# Tuning an antibody Fv against a nucleotidyl transferase domain protein

A phenylalanine set in a helix was the most distinctive residue of the site on this target, a polymerase nucleotidyl transferase domain-containing protein from Pseudomonadota. All structures and outcomes here were model predictions, so experiments might show something different.

Target sequence, possibly one domain of the protein: MTRSRLLEQLSALRPWLKSQGVTRMAVFGSHARDEAGPKSDIDLLVEFAPGRTPDLFAFAGLKLELERRLGAPVDLFTPNSLHPGLRERIEGSLIDA

Starting Fv: VH: EVQLVQSGAEVKKPGESLKISCKGSGYTSTLDAIGWVRQMPGKGLEWMGIIIINVSLTRYSPSFQGQVTISADKSISTAYLQWSSLKASDTAMYYCARNLNNSDILAFWGQGTLVTVSS VL: DIVMTQSPDSLAVSLGERATINCKSSQSLYASRDGKNNLAWYQQKPGQPPKLLIYWASTRASGVPDRFSGSGSGTDFTLTISSLQAEDVAVYYCQQFYSKPWTFGQGTKVEIK

Binder residues carry H: for the heavy chain or L: for the light chain, and target residues have no prefix. Numbering is sequential along each chain. A script chose the replacements, and each candidate was built on and compared with the working design, meaning the best one so far.

## Candidate 1: H:D104Y

H:D104 in CDR-H3 was replaced by tyrosine. The aspartate had no assignable contacts, because the starting Fv could not be placed reliably on the target. The candidate was superior by the score and became the working design.

H:Y104 lay against L56 and F57 and hydrogen-bonded to the backbone of L56. An aromatic ring probably suited these nonpolar side chains better than a carboxylate, which is costly to take out of water.

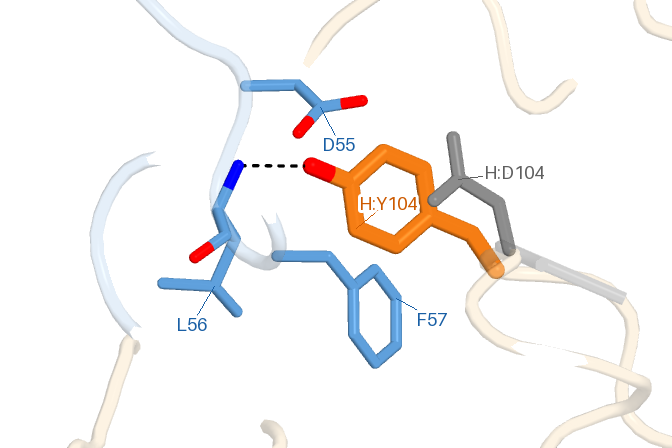
H:D104Y near target D55, L56 and F57, with the old binder laid onto the new pose, the old side chain gray, the new one orange and target residues blue. Throughout, dashed lines are the polar contacts of just the one model drawn; the description keeps to bonds found in a majority of the models.

## Candidate 2: H:Y104F

Phenylalanine removed just the hydroxyl from H:Y104, which touched L56 and F57 and bonded to the L56 backbone. By the score this was inferior, and tyrosine stayed.

The model no longer settled on a binding pose. The hydroxyl may have helped to locate the loop at this stage, although no dependable contacts remained to confirm that.

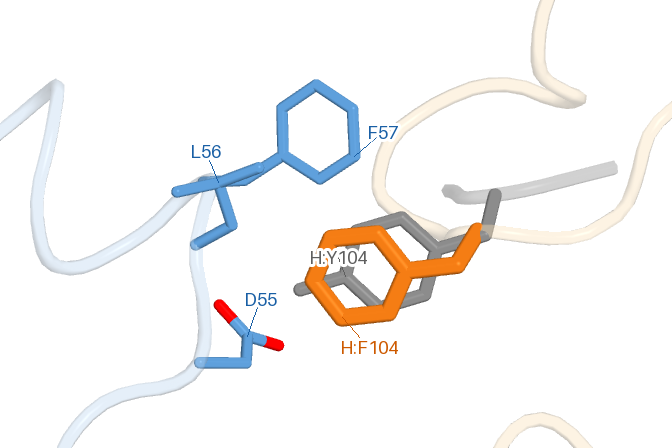
H:Y104F beside target D55, L56 and F57.

## Candidate 3: H:L57Y

In CDR-H2, H:L57 rested on the helical residues L56, F59 and A60. Replacing it with tyrosine gave a superior score, and the change was carried forward.

H:Y57 kept those partners and also reached K63. The longer, flatter side chain plausibly covered more of the helix, and a ring can lie comfortably along the methylene groups of a lysine.

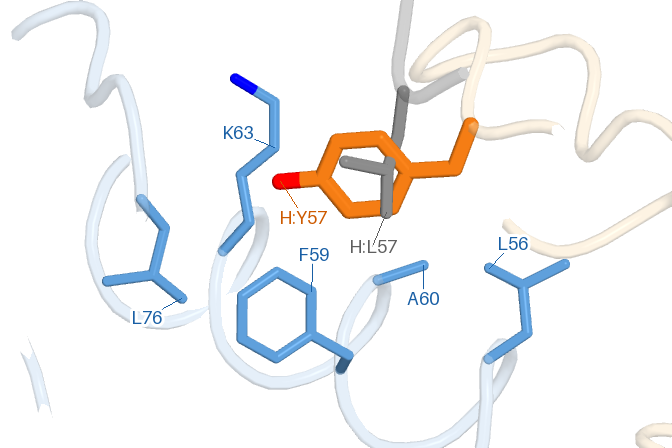
H:L57Y with target L56, F59, A60, K63 and L76.

## Candidate 4: H:D32N and L:W102I

This pair removed a charge from CDR-H1 and a bulky ring from CDR-L3. Neither old residue had a lasting contact with the target. The result was superior by the score, so both replacements joined the working design.

The new residues made no lasting contact either, but the interface shifted. H:I50 picked up F57 and H:V55 picked up A60, while H:Y104 lost both its packing and its hydrogen bond with L56. The benefit was presumably indirect, perhaps through the seating of the loops, and could not be assigned to either replacement alone.

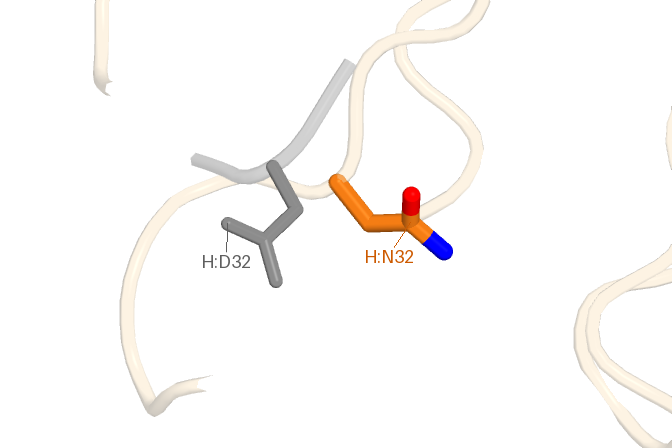
H:D32N, with no target residue near enough to draw.

## Candidate 5: H:L31V and H:I52F

H:L31 in CDR-H1, which touched F57 and A60, was shortened to valine. H:I52 in CDR-H2, which touched L56, F57 and A60, was enlarged to phenylalanine. The score put this candidate down as far inferior, and it was dropped.

No reliable pose remained. Valine might have left a gap or phenylalanine might have crowded the helix, and this pair alone could not distinguish the two.

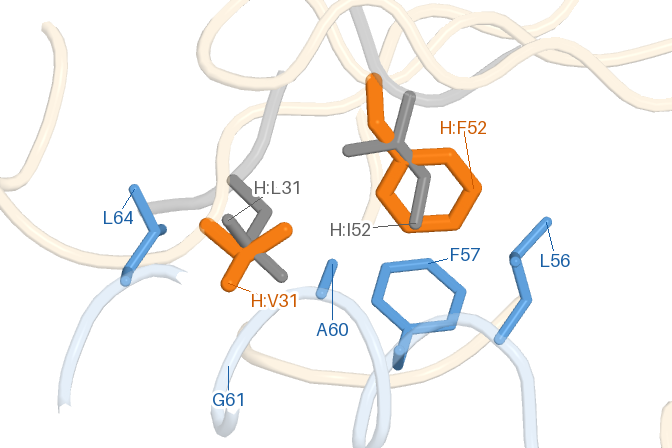
H:I52F and H:L31V with target L56, F57, A60, G61 and L64.

## Candidate 6: H:I50L and H:R59D

Both replacements fell in CDR-H2, where H:I50 contacted F57 and H:R59 contacted L56. The score was about level, and the working design stayed as it was.

Leucine still met F57, and aspartate still met L56. Unless opposing effects cancelled, H:50 accepted either aliphatic shape and the charge at H:59 mattered little, as seemed reasonable beside an uncharged partner.

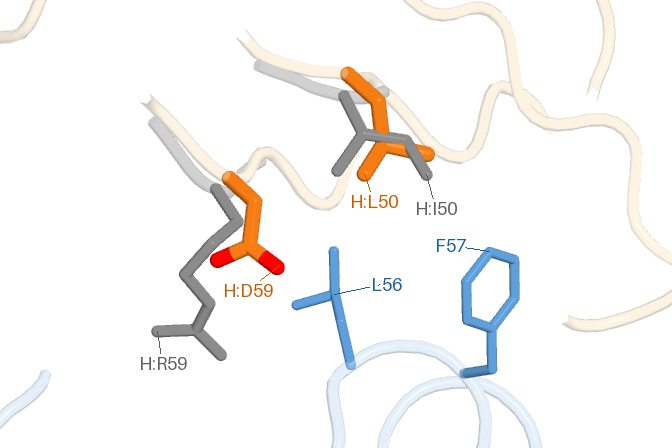
H:I50L and H:R59D next to target L56 and F57.

## Candidate 7: H:Y57I

Isoleucine took the place of H:Y57, whose side chain spanned L56, F59, A60 and K63. It proved far inferior by the score and was not kept.

H:I57 held on to F59, A60 and K63 but lost L56. New contacts with L56 from H:I50 and H:Y104 did not compensate. Taken with the earlier leucine, this suggested that the position needed the reach and flat face of tyrosine, beyond simple hydrophobicity.

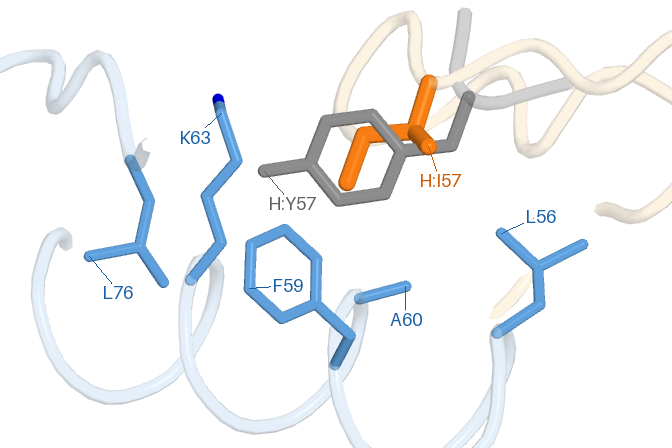
H:Y57I among target L56, F59, A60, K63 and L76.

## Candidate 8: H:T58I

H:T58 in CDR-H2 only grazed L56 before it was changed to isoleucine. The score hardly moved, so threonine was retained.

Isoleucine had no persistent target contact. Neighbouring side chains in an extended segment tend to point in opposite directions, so this one probably faced away from the surface that H:Y57 covered.

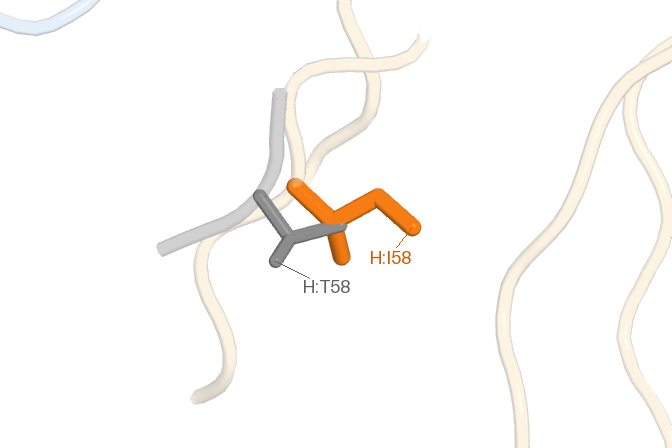
H:T58I, with no target residue within drawing distance.

## Candidate 9: H:N54D

H:N54, a CDR-H2 residue without a stable target contact, became aspartate, similar in shape but negatively charged. This candidate came out superior by the score and took over as the working design.

H:D54 made no stable contact either, so the contacts did not explain the gain. A change in loop preference or in longer-range electrostatics was possible.

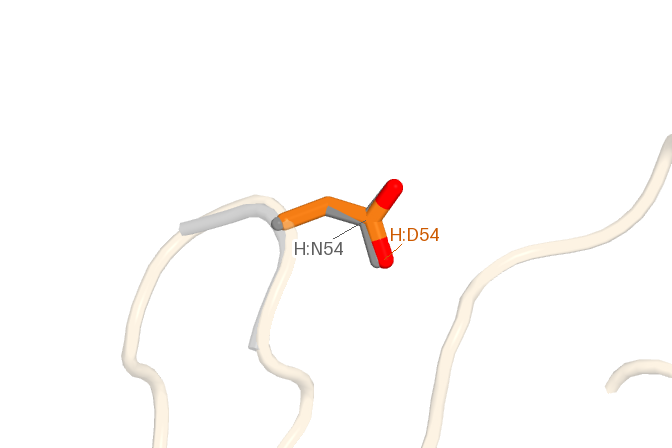
H:N54D, with no target residue close enough to appear.

## Candidate 10: H:S103G

Glycine replaced H:S103 in CDR-H3, where the serine brushed F57. An inferior score followed, and serine stayed.

Glycine brushed F57 too, leaving no obvious lost contact to blame. Its extra backbone freedom may have loosened the loop immediately beside H:Y104.

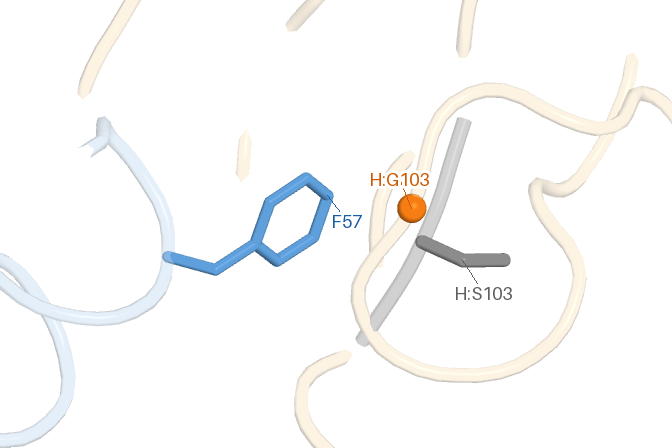
H:S103G beside target F57.

## Candidate 11: L:K100L

In CDR-L3, L:K100 had no regular contact with the target and was exchanged for leucine. The two designs were roughly tied by the score, and lysine was kept.

Leucine did not engage the target either. Elsewhere, H:R59 settled against L56 and H:Y104 regained its hydrogen bond to the L56 backbone. Since that bond had now gone during an improvement and returned without one, it seemed not to be decisive in this setting.

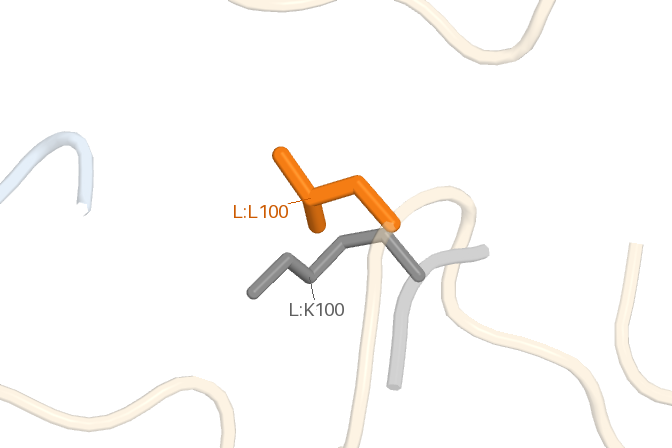
L:K100L, with no target residue near enough to show.

## Candidate 12: H:I52F

Phenylalanine was now tried by itself in place of H:I52, which sat against L56, F57 and A60. By the score it was far inferior, and isoleucine remained.

Once again the complex could not be modelled with confidence. This replacement was therefore damaging on its own, probably because a large rigid ring did not fit where isoleucine nestled against the helix. It could have accounted for candidate 5, which left the effect of H:L31V unknown.

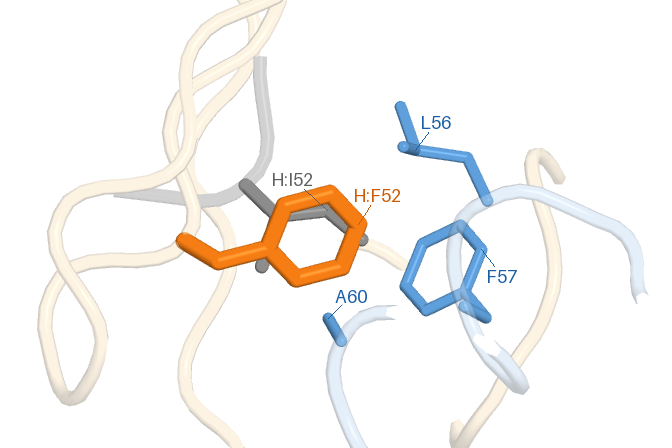
H:I52F with target L56, F57 and A60.

## Candidate 13: L:D34N

This replacement neutralized L:D34 in CDR-L1, a residue with no sustained target contact. It left the score essentially unchanged and was not adopted.

Asparagine likewise stayed out of the interface, so the charge here appeared to have little bearing on predicted binding.

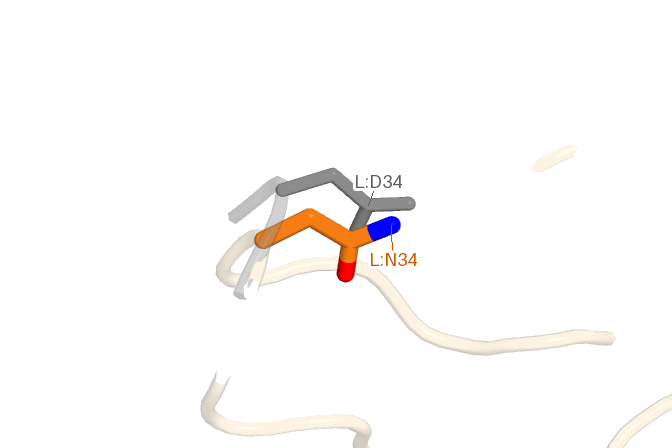
L:D34N, with no target residue in drawing range.

## Candidate 14: H:T58I and L:D34N

Two earlier replacements were combined, at H:T58, which skimmed L56, and at L:D34, which had no firm partner on the target. Together they scored on a par with the working design, and neither was carried forward.

Neither new side chain held a contact, although H:R59 packed against L56. There was no sign that the two changes helped each other.

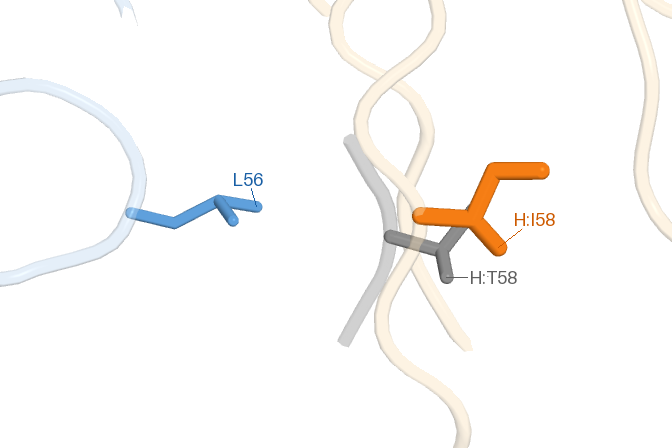
H:T58I near target L56.

## Candidate 15: H:Y57H and H:N99G

Histidine replaced H:Y57, which covered L56, F59, A60 and K63, while glycine replaced H:N99 in CDR-H3, which lightly touched F57. The pair was far inferior by the score and was discarded.

H:H57 reached only F59 and K63, and H:G99 had no lasting contact. A smaller, more polar ring giving up L56 and A60 fitted the pattern at H:57. Glycine could also have unsettled CDR-H3, however, so the loss could not be pinned on histidine alone.

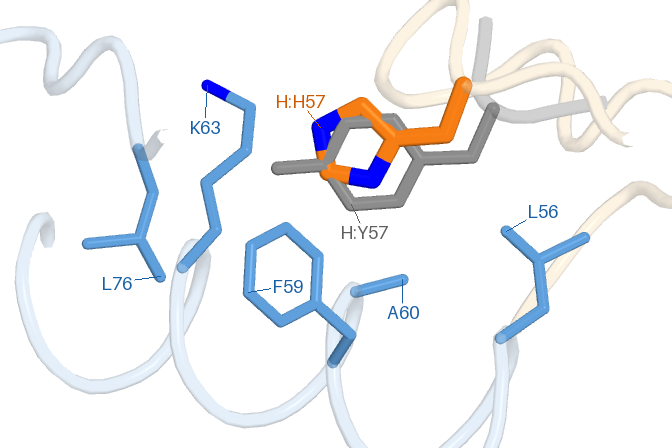
H:Y57H with target L56, F59, A60, K63 and L76.

## Candidate 16: H:Y104S

H:Y104, which in the working design leaned on F57, was cut back to serine, keeping a hydroxyl but no ring. The resulting score was far inferior, so tyrosine was retained.

Serine made only glancing contact with F57, and the loss of ring packing was the likely cost. Tyrosine had now outscored aspartate, phenylalanine and serine, albeit at different stages, suggesting that the position favored a ring and a polar tip together.

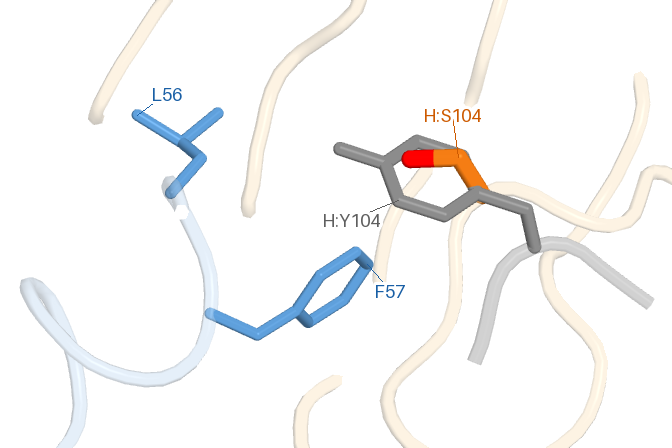
H:Y104S next to target L56 and F57.

## Candidate 17: H:T58I

H:T58, still at the fringe of L56, was again replaced singly by isoleucine, this time with H:D54 present. The score could scarcely separate the two designs, and threonine stayed.

As before, isoleucine found no steady partner. Added hydrophobic surface apparently offered nothing where it did not meet the target.

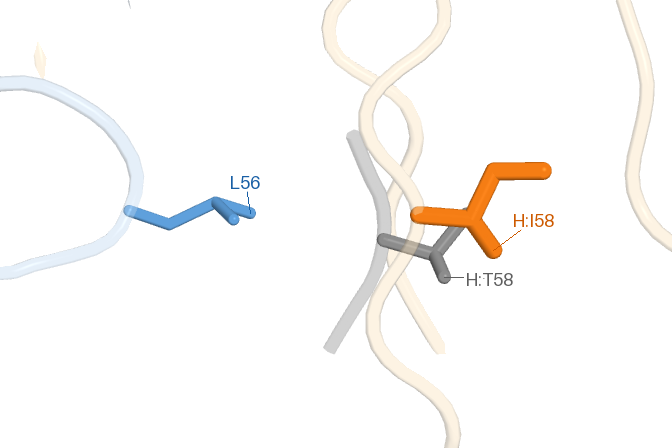
H:T58I shown with target L56.

## Candidate 18: H:R59K

Lysine replaced H:R59 in CDR-H2, preserving the positive charge of a residue that by then only just reached L56. The outcome was comparable by the score, and arginine was kept.

Lysine's contact with L56 was equally marginal. Along with the earlier aspartate, this pointed to a tolerant position at the edge of the interface.

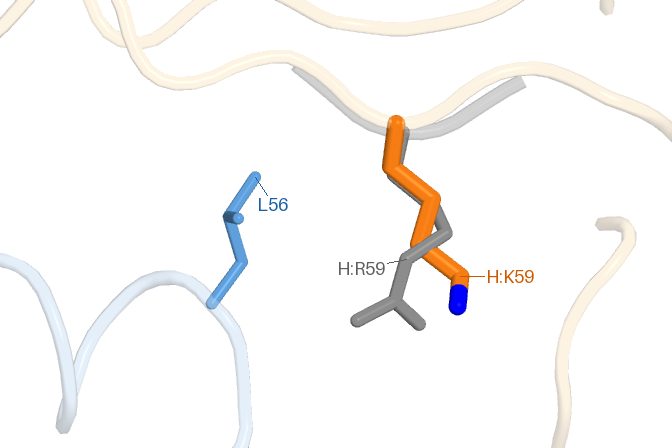
H:R59K beside target L56.

## The final design

Candidate 9 was the best overall, carrying H:D32N, H:N54D, H:L57Y, H:D104Y and L:W102I. It was far superior to the starting Fv by the score, and its interface was predicted with moderate confidence.

Final sequence: VH: EVQLVQSGAEVKKPGESLKISCKGSGYTSTLNAIGWVRQMPGKGLEWMGIIIIDVSYTRYSPSFQGQVTISADKSISTAYLQWSSLKASDTAMYYCARNLNNSYILAFWGQGTLVTVSS VL: DIVMTQSPDSLAVSLGERATINCKSSQSLYASRDGKNNLAWYQQKPGQPPKLLIYWASTRASGVPDRFSGSGSGTDFTLTISSLQAEDVAVYYCQQFYSKPITFGQGTKVEIK

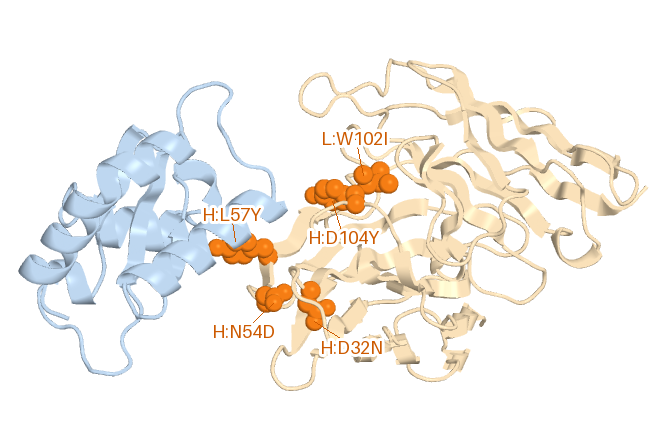
The whole final complex, with the target pale blue, the binder pale orange and the side chains that differ from the start as orange spheres.

## What the predictions favored against this target

The predictions favored largely nonpolar packing by the heavy chain against the helical residues L56, F57, F59, A60, K63 and L64. F57 was the hub, surrounded by H:L31, H:A33, H:I50, H:I52, H:N102 and H:Y104, while H:V55 covered A60, K63 and L64.

The clearest preferences were for tyrosine at H:104 against F57, tyrosine at H:57 stretching from L56 to K63, and the compact isoleucine at H:52 against L56, F57 and A60. H:50 appeared to accept either isoleucine or leucine. Away from direct contact, the predictions also favored aspartate at H:54 and the pairing of H:N32 with L:I102, for reasons that remained uncertain. The replacements tried at H:58, H:59, L:34 and L:100 made little difference.

For predicted binding, the things to avoid were a bulky aromatic at H:52, an aliphatic residue at H:57, glycine at H:103, the combination of H:Y57H with H:N99G, and the loss of either the ring or the hydroxyl of H:Y104.